# Side-chain replacements in a nanobody against an Acinetobacter membrane-binding protein

The starting design was a 120-residue nanobody modelled against a membrane-binding protein from Acinetobacter, possibly a single domain of it. All three binding loops (CDRs) met a site built from target strands and neighbouring helices and loops.

Target sequence: MMYKFKQIFLVSLLGLAFTGCSNLQTINQNTIPTEYKQQLSTSEAIIAYFDKDASEGEEYDSGYSATPTEDGFYRKLLGRDKDGRFLVQDFYQKNNKQQTSPFWIKEPLALRSFDIIFTDGPITTYFENGQVSSVSNYKEGVEVGLSKTFYHNGQQAFEYEIADPEVNSYKIKFWYENGKPAVEGSVVYKDEQSIYDAKAWDRQGQAVTDNTQINDIVEDIYKKTDEE

Starting nanobody: EVQLVESGGGLVQPGGSLRLSCAASGFIPSILVMAWFRQAPGKEREFVAESFPDFLLNYGASVVGRFTMSRDDSKNTVYLQMNSLRAEDTAVYYCAAKPSLNPRVKYRYWGQGTLVTVSS

Predicted starting complex, target first:
Amino acid sequence: MMYKFKQIFLVSLLGLAFTGCSNLQTINQNTIPTEYKQQLSTSEAIIAYFDKDASEGEEYDSGYSATPTEDGFYRKLLGRDKDGRFLVQDFYQKNNKQQTSPFWIKEPLALRSFDIIFTDGPITTYFENGQVSSVSNYKEGVEVGLSKTFYHNGQQAFEYEIADPEVNSYKIKFWYENGKPAVEGSVVYKDEQSIYDAKAWDRQGQAVTDNTQINDIVEDIYKKTDEE
Amino acid sequence: EVQLVESGGGLVQPGGSLRLSCAASGFIPSILVMAWFRQAPGKEREFVAESFPDFLLNYGASVVGRFTMSRDDSKNTVYLQMNSLRAEDTAVYYCAAKPSLNPRVKYRYWGQGTLVTVSS
């Protein structure tokens, strides 16, 4: 068994530029889209905490905590609209950076769930480094429209678009970390059969036609987007 | 709502094979990731395999090369072909599903499980 050699990353200790003016950054208050602000009827408050393992639990409220957790997250309630929806936003406890954009929740019990499937409408998620992790849209507990997932370096890893939820068809694209295409395909459900048409390339840009190799490419990409 | 029903569990000797099935019914969204998990007595639930239509297969390290997952979209059914079974494969096997490829979306639908016993 070979030991993996750990690279020691040299951190540049370049000094902070001091401009002579400091602006207090209020991330929570400045992240609400203007069109949402006109709908709000309540003041901001922290309403939930989640531990670092909240995304791994099986229960809808797994990782929920009434008190802050070291490497966890917290949820702010930003307000409610006239239809009774909750506008919320999640943040990393460690550095107070946004983990999500502001997003809507309809169901009160979902306020204690870290699962984004309970979103009503669009949501953007972020890595701890501030890069976008995903962009997605939900209606009635179902993902709809165009969905995008990103590597930690900001490169788009994959996207898919649900063309018609009644027809069970979608288009999907995957890229390597360097932005080169990896897989492009579509699934069309016709006559009770899935018709799958895909083009794939290895990291050198050579065509790949073997389905096992295509599956390995997709698995590797998916796994790298699930990592921290 | 999606409902999941596993079948095909049973008693098998070491080195033997078994094929599990999981049928999905109810409202089936356009994207449905389906997976197998297992839980041995006194152990935490362990990931075994996942798939969505035709091209996204992922296996747990303990089963790579021995287990094969496949999917029949016309029946909304996934299969787990388990070969070269070992005593440590003894567990309740669960089918699970989630309606998204997003890593932040959890497996929401779970079957009741089917027992696999690998014993001499």

Numbering is sequential along each chain and follows no antibody scheme. In CDR3, Ser100 hydrogen-bonded to target Glu143 and Tyr160, Leu101 lay against target Phe158 and Tyr160, and Asn102 bonded to target Ser134. Binder residues 104 to 106 covered the target stretch from Phe114 to Ile117. Ile31 of CDR1 and Phe55 of CDR2 rested on hydrophobic surfaces. All structures and effects described here came from computation, with no experimental measurement.

## S100Q

Replacing binder Ser100 with glutamine was predicted to be strongly deleterious. Glutamine rested against target Glu143 but made neither of the serine's hydrogen bonds, to Glu143 and Tyr160. The nanobody also shifted, and its Ile31 left target Tyr160, suggesting that the longer side chain did not fit the original arrangement.

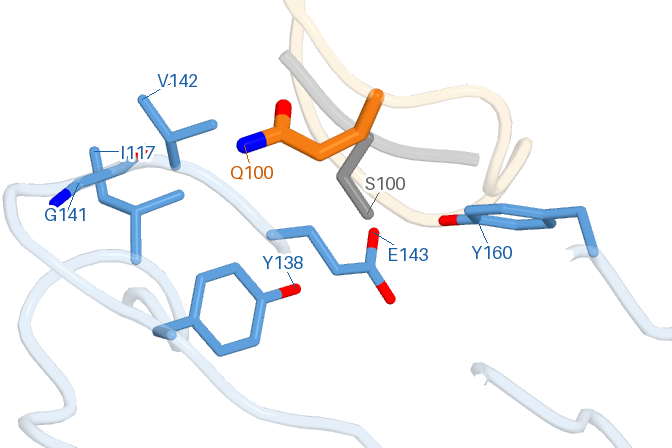
S100Q is shown with the old side chain in gray, the new one in orange and target residues, including Tyr138, Glu143 and Tyr160, in blue. Each close-up shows one of several predicted models, with close polar atoms joined by dashes; the text goes by what most predictions agree on, which may be fewer bonds.

## S100D

Aspartate at the same position gave a large predicted loss against the starting design. It hydrogen-bonded to target Tyr138 and Tyr160, but placed a negative charge beside target Glu143, formerly the serine's partner. The pose moved, and the backbone of binder Leu101 lost its bond to target Tyr222. Charge repulsion probably outweighed the new hydrogen bond.

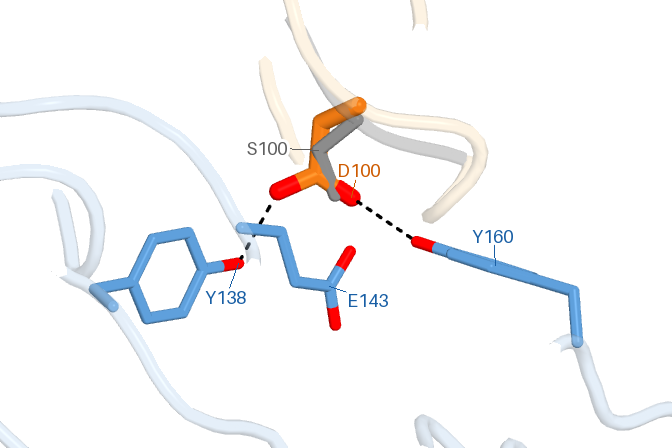
S100D is shown with target Tyr138, Glu143 and Tyr160.

## S100W

The predicted effect of S100W was strongly negative. The variant could not be placed reliably on the target, so its contacts were unknown. A bulky indole ring plausibly could not fit where the small hydroxyl had linked target Glu143 and Tyr160.

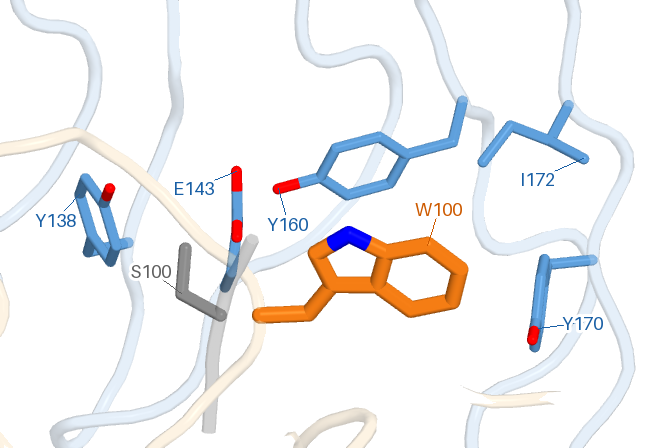
S100W is overlaid on the starting pose, near target Tyr138, Glu143, Tyr160 and Tyr170.

## S100K

S100K was expected to reduce affinity sharply. Although lysine could in principle pair with target Glu143, no dependable binding geometry emerged. All four replacements were larger than serine, which suggested that this site required a small side chain. The starting design remained the current lead.

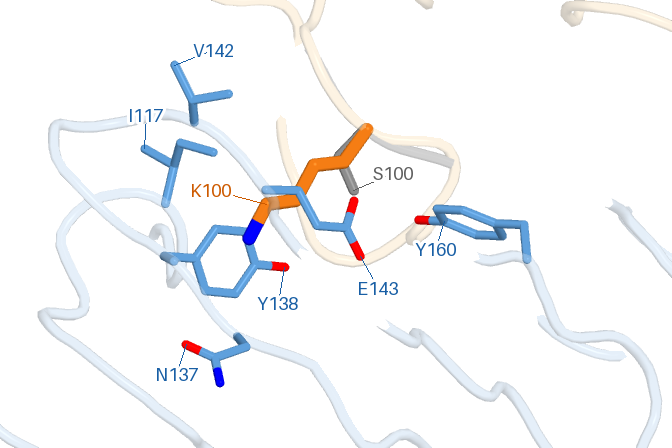
S100K is overlaid on the starting pose, near target Ile117, Tyr138, Glu143 and Tyr160.

## P103R

Exchanging Pro103 in CDR3 for arginine was predicted to be beneficial. Proline had lain against target Thr149 and Asp226. Arginine formed a salt bridge with Asp226, leaned on Tyr222 in the same helical region and hydrogen-bonded to its backbone. The pose shifted as well, bringing binder Glu50 onto target Tyr222 and binder Phe52 onto target Ile172, while binder Asp73 and Lys98 lost hydrogen bonds. Either the new contacts or release of proline's backbone constraint could have contributed. This variant became the current lead.

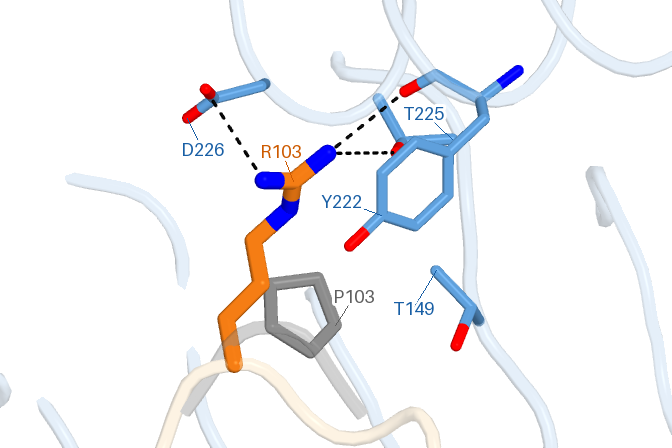
P103R is shown with target Thr149, Tyr222, Thr225 and Asp226.

## Y59W

Added to the P103R lead, Y59W in CDR2 was predicted to be neutral. Tyrosine had only grazed target Glu219, and tryptophan made similarly marginal contact with target Asn215 and Glu219. The position appeared too peripheral for a larger ring to bury useful surface, and tyrosine was kept.

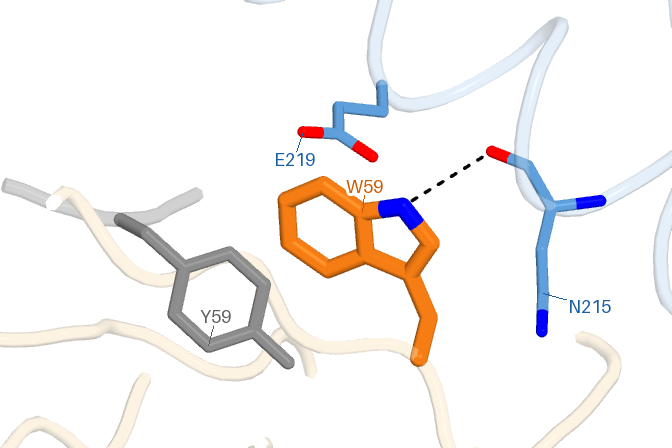
Y59W is shown near target Asn215 and Glu219, with the earlier binder superimposed on the new pose.

## R103E

Reversing the charge at binder position 103 with R103E left predicted affinity essentially unchanged. Glutamate gave up the arginine's contacts with target Tyr222 and faced target Asp226 with a like charge in place of a salt bridge. New bonds from binder Ser30 and Lys106 to the target backbone may have compensated, but the result argued against the salt bridge as the main source of the earlier gain. Arg103 was retained.

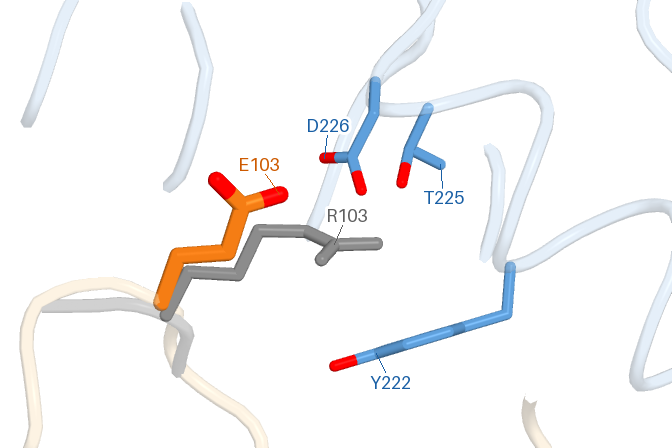
R103E is shown with target Tyr222, Thr225 and Asp226.

## N58D

The CDR2 replacement N58D was predicted to be harmless but offered no gain, and it was not adopted. Asparagine had rested on target Tyr222. Aspartate instead formed a salt bridge with target Lys223 while approaching target Glu219, so attraction and repulsion along this helix may have cancelled.

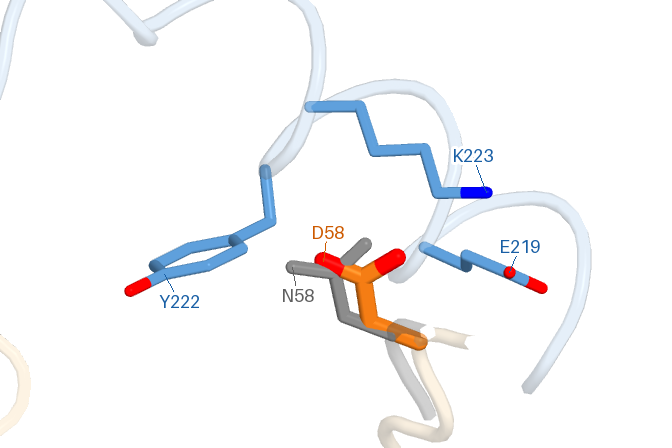
N58D is shown with target Glu219, Tyr222 and Lys223.

## F55R

A large predicted loss followed the replacement of binder Phe55 with arginine. In the current lead, the ring sat among target Ile172, Phe174, Val183 and Val218, whereas arginine merely brushed target Glu219. The nanobody moved, and its Ile31 came away from target Ile162 and Tyr170. A charged group is costly to bury, which probably kept it out of this hydrophobic patch.

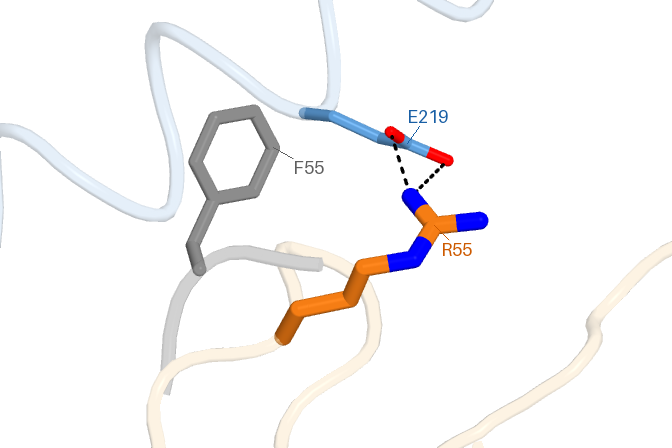
F55R is shown near target Glu219, with the earlier binder superimposed on the new pose.

## S30Q

In CDR1, S30Q had no appreciable predicted effect. Serine had touched target Asn168 and bonded to it through its own backbone, while glutamine bonded to the backbone of target Val167 and Ser169. This looked like an even exchange of polar contacts, and Ser30 stayed.

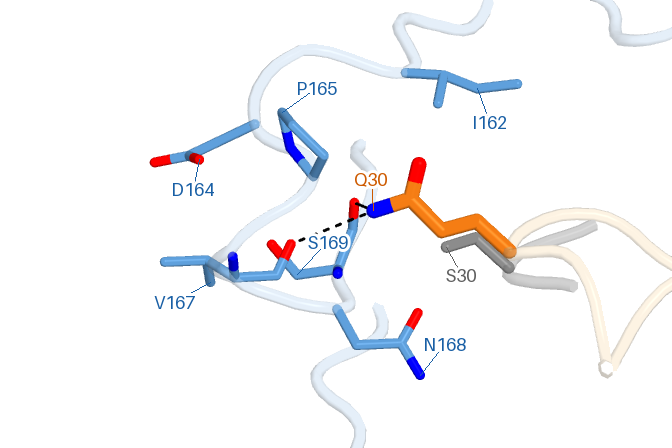
S30Q is shown with target Val167, Asn168, Ser169 and their neighbours.

## R103T

Threonine in place of binder Arg103 was predicted to be neutral. It stayed against target Asp226 without the salt bridge or the bond to the target Tyr222 backbone. Since arginine, glutamate and threonine performed alike, the benefit of P103R may have come largely from removing proline. The current lead was unchanged.

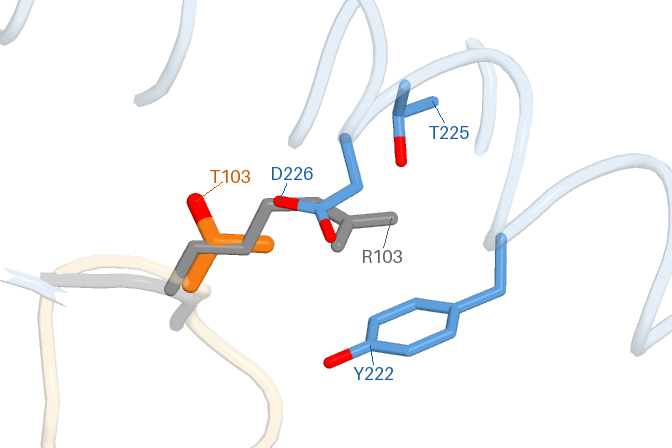
R103T is shown with target Tyr222, Thr225 and Asp226.

## N102S

Shortening binder Asn102 to serine was predicted to be harmful. The hydrogen bond to target Ser134 disappeared, leaving only glancing contacts with target Ile116, Tyr138, Glu143 and Tyr160. Serine probably lacked the reach of the amide, and asparagine was kept.

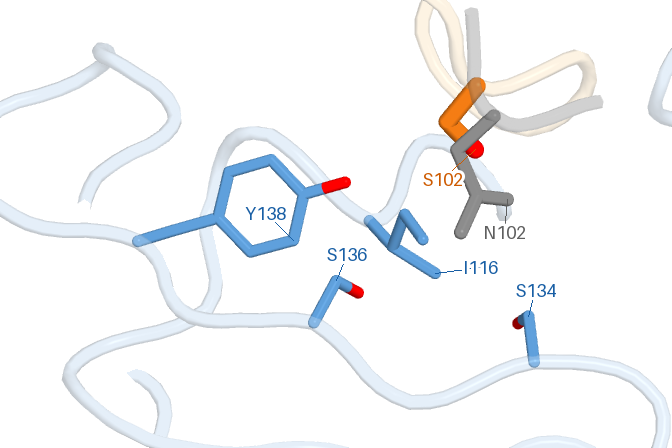
N102S is shown with target Ile116, Ser134, Ser136 and Tyr138.

## K106N

K106N in CDR3 was expected to enhance affinity. Like lysine, asparagine lay against target Ser55 and Asp115, bonded to the backbone of target Gly57 and used its own backbone to bond to Asp115. It also added a hydrogen bond to the backbone of target Ala54. A compact amide, able to donate and accept hydrogen bonds, may have suited this stretch of backbone better than a long, flexible amine. P103R/K106N became the current lead.

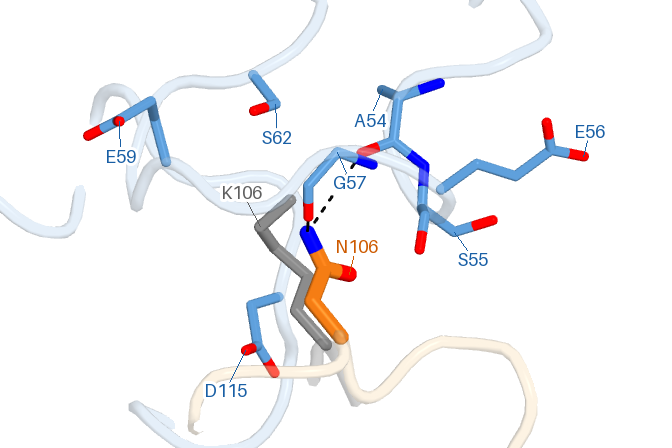
K106N is shown with target Ala54, Ser55, Gly57, Asp115 and their neighbours.

## P53F

Phenylalanine in place of Pro53 in CDR2 produced a predicted gain. Proline had contacted target Tyr170 and made a backbone hydrogen bond to it. Phenylalanine lost that bond but kept the contact and extended to target Val187 and Tyr189, probably burying more of the hydrophobic strand surface. Elsewhere, binder Phe55 gained contact with target Ile172, and binder Glu50 and Leu101 engaged target Tyr222. The replacement was carried forward, making P53F/P103R/K106N the current lead.

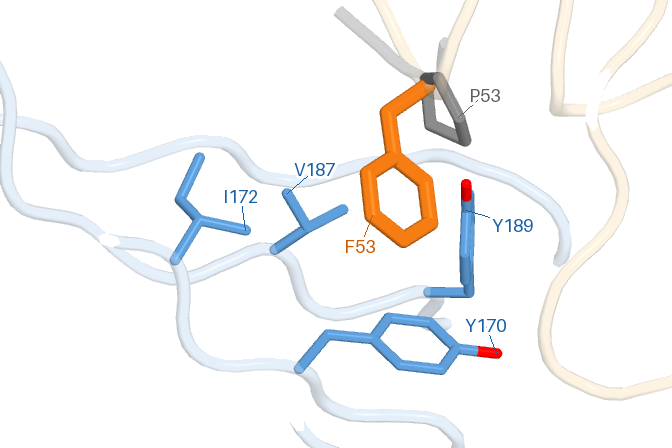
P53F is shown with target Tyr170, Ile172, Val187 and Tyr189.

## R103H

On this lead, the predicted effect of R103H was negative. Histidine preserved the contacts with target Tyr222 and Asp226 and a hydrogen bond that arginine now made to target Thr225. It lost the salt bridge and the bond to the Tyr222 backbone, and binder Glu50 and Leu57 also lost interactions with that tyrosine. Glutamate and threonine had shed the same two arginine bonds without penalty in an earlier lead, so the local contacts did not fully explain the result. Arg103 was kept.

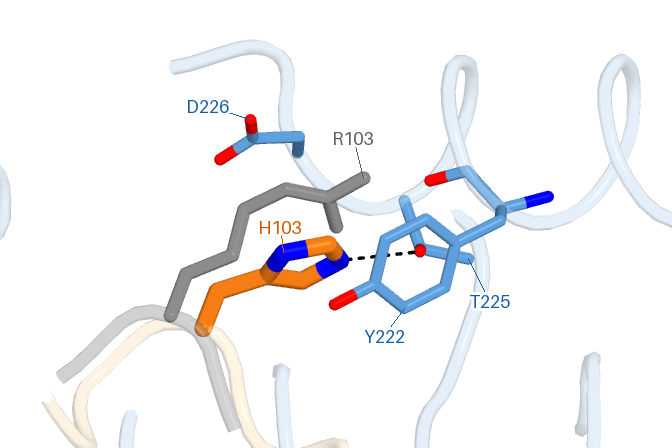
R103H is shown with target Tyr222, Thr225 and Asp226.

## F55S

Serine at binder position 55 was predicted to be highly deleterious. It hydrogen-bonded to target Asn215 but gave up the phenylalanine's packing against target Ile172, Tyr196 and Val218. Nearby, binder Leu56 and Asn58 lost interactions with target Asn215 and Lys223, respectively. Together with F55R, this suggested that polar side chains, long or short, could not substitute for a hydrophobic anchor here.

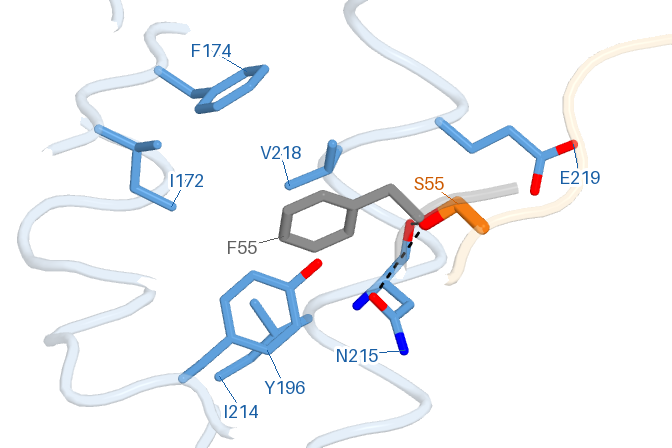
F55S is shown with target Ile172, Phe174, Tyr196, Asn215, Val218 and their neighbours.

## The P53F/P103R/K106N design

The best design overall carried P53F/P103R/K106N. Its interface was modelled with confidence, and it represented a large predicted gain over the starting nanobody.

Final nanobody: EVQLVESGGGLVQPGGSLRLSCAASGFIPSILVMAWFRQAPGKEREFVAESFFDFLLNYGASVVGRFTMSRDDSKNTVYLQMNSLRAEDTAVYYCAAKPSLNRRVNYRYWGQGTLVTVSS

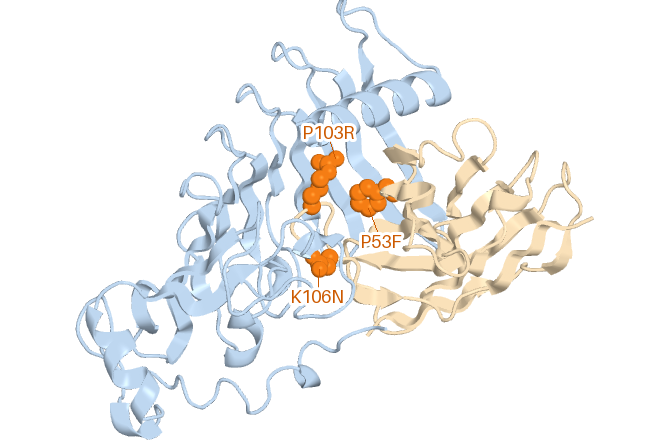
The final complex is shown with the target in pale blue, the binder in pale orange and the side chains of P53F/P103R/K106N as orange spheres.

## What the target favored

The predictions favored hydrophobic coverage of the target's strands and the adjoining helix. Binder Phe55 against target Ile172, Tyr196 and Val218 appeared central, and an aromatic ring at binder position 53 extended the coverage to target Val187 and Tyr189. Binder Ile31 and Leu101 packed around target Tyr160, although neither was varied.

In CDR3, the predictions favored polar side chains of well-matched length: serine at position 100 beside target Glu143, asparagine at 102 reaching target Ser134, and asparagine at 106 bonding to the backbone of target Ala54 and Gly57. Arginine at binder position 103 was preferred to proline and histidine, but its charge seemed dispensable where glutamate and threonine were tried. The single replacements at binder positions 30, 58 and 59 made little difference.

The changes to avoid, by these predictions, were larger or charged side chains at binder position 100 and polar ones at 55, followed by serine at 102 and proline or histidine at 103.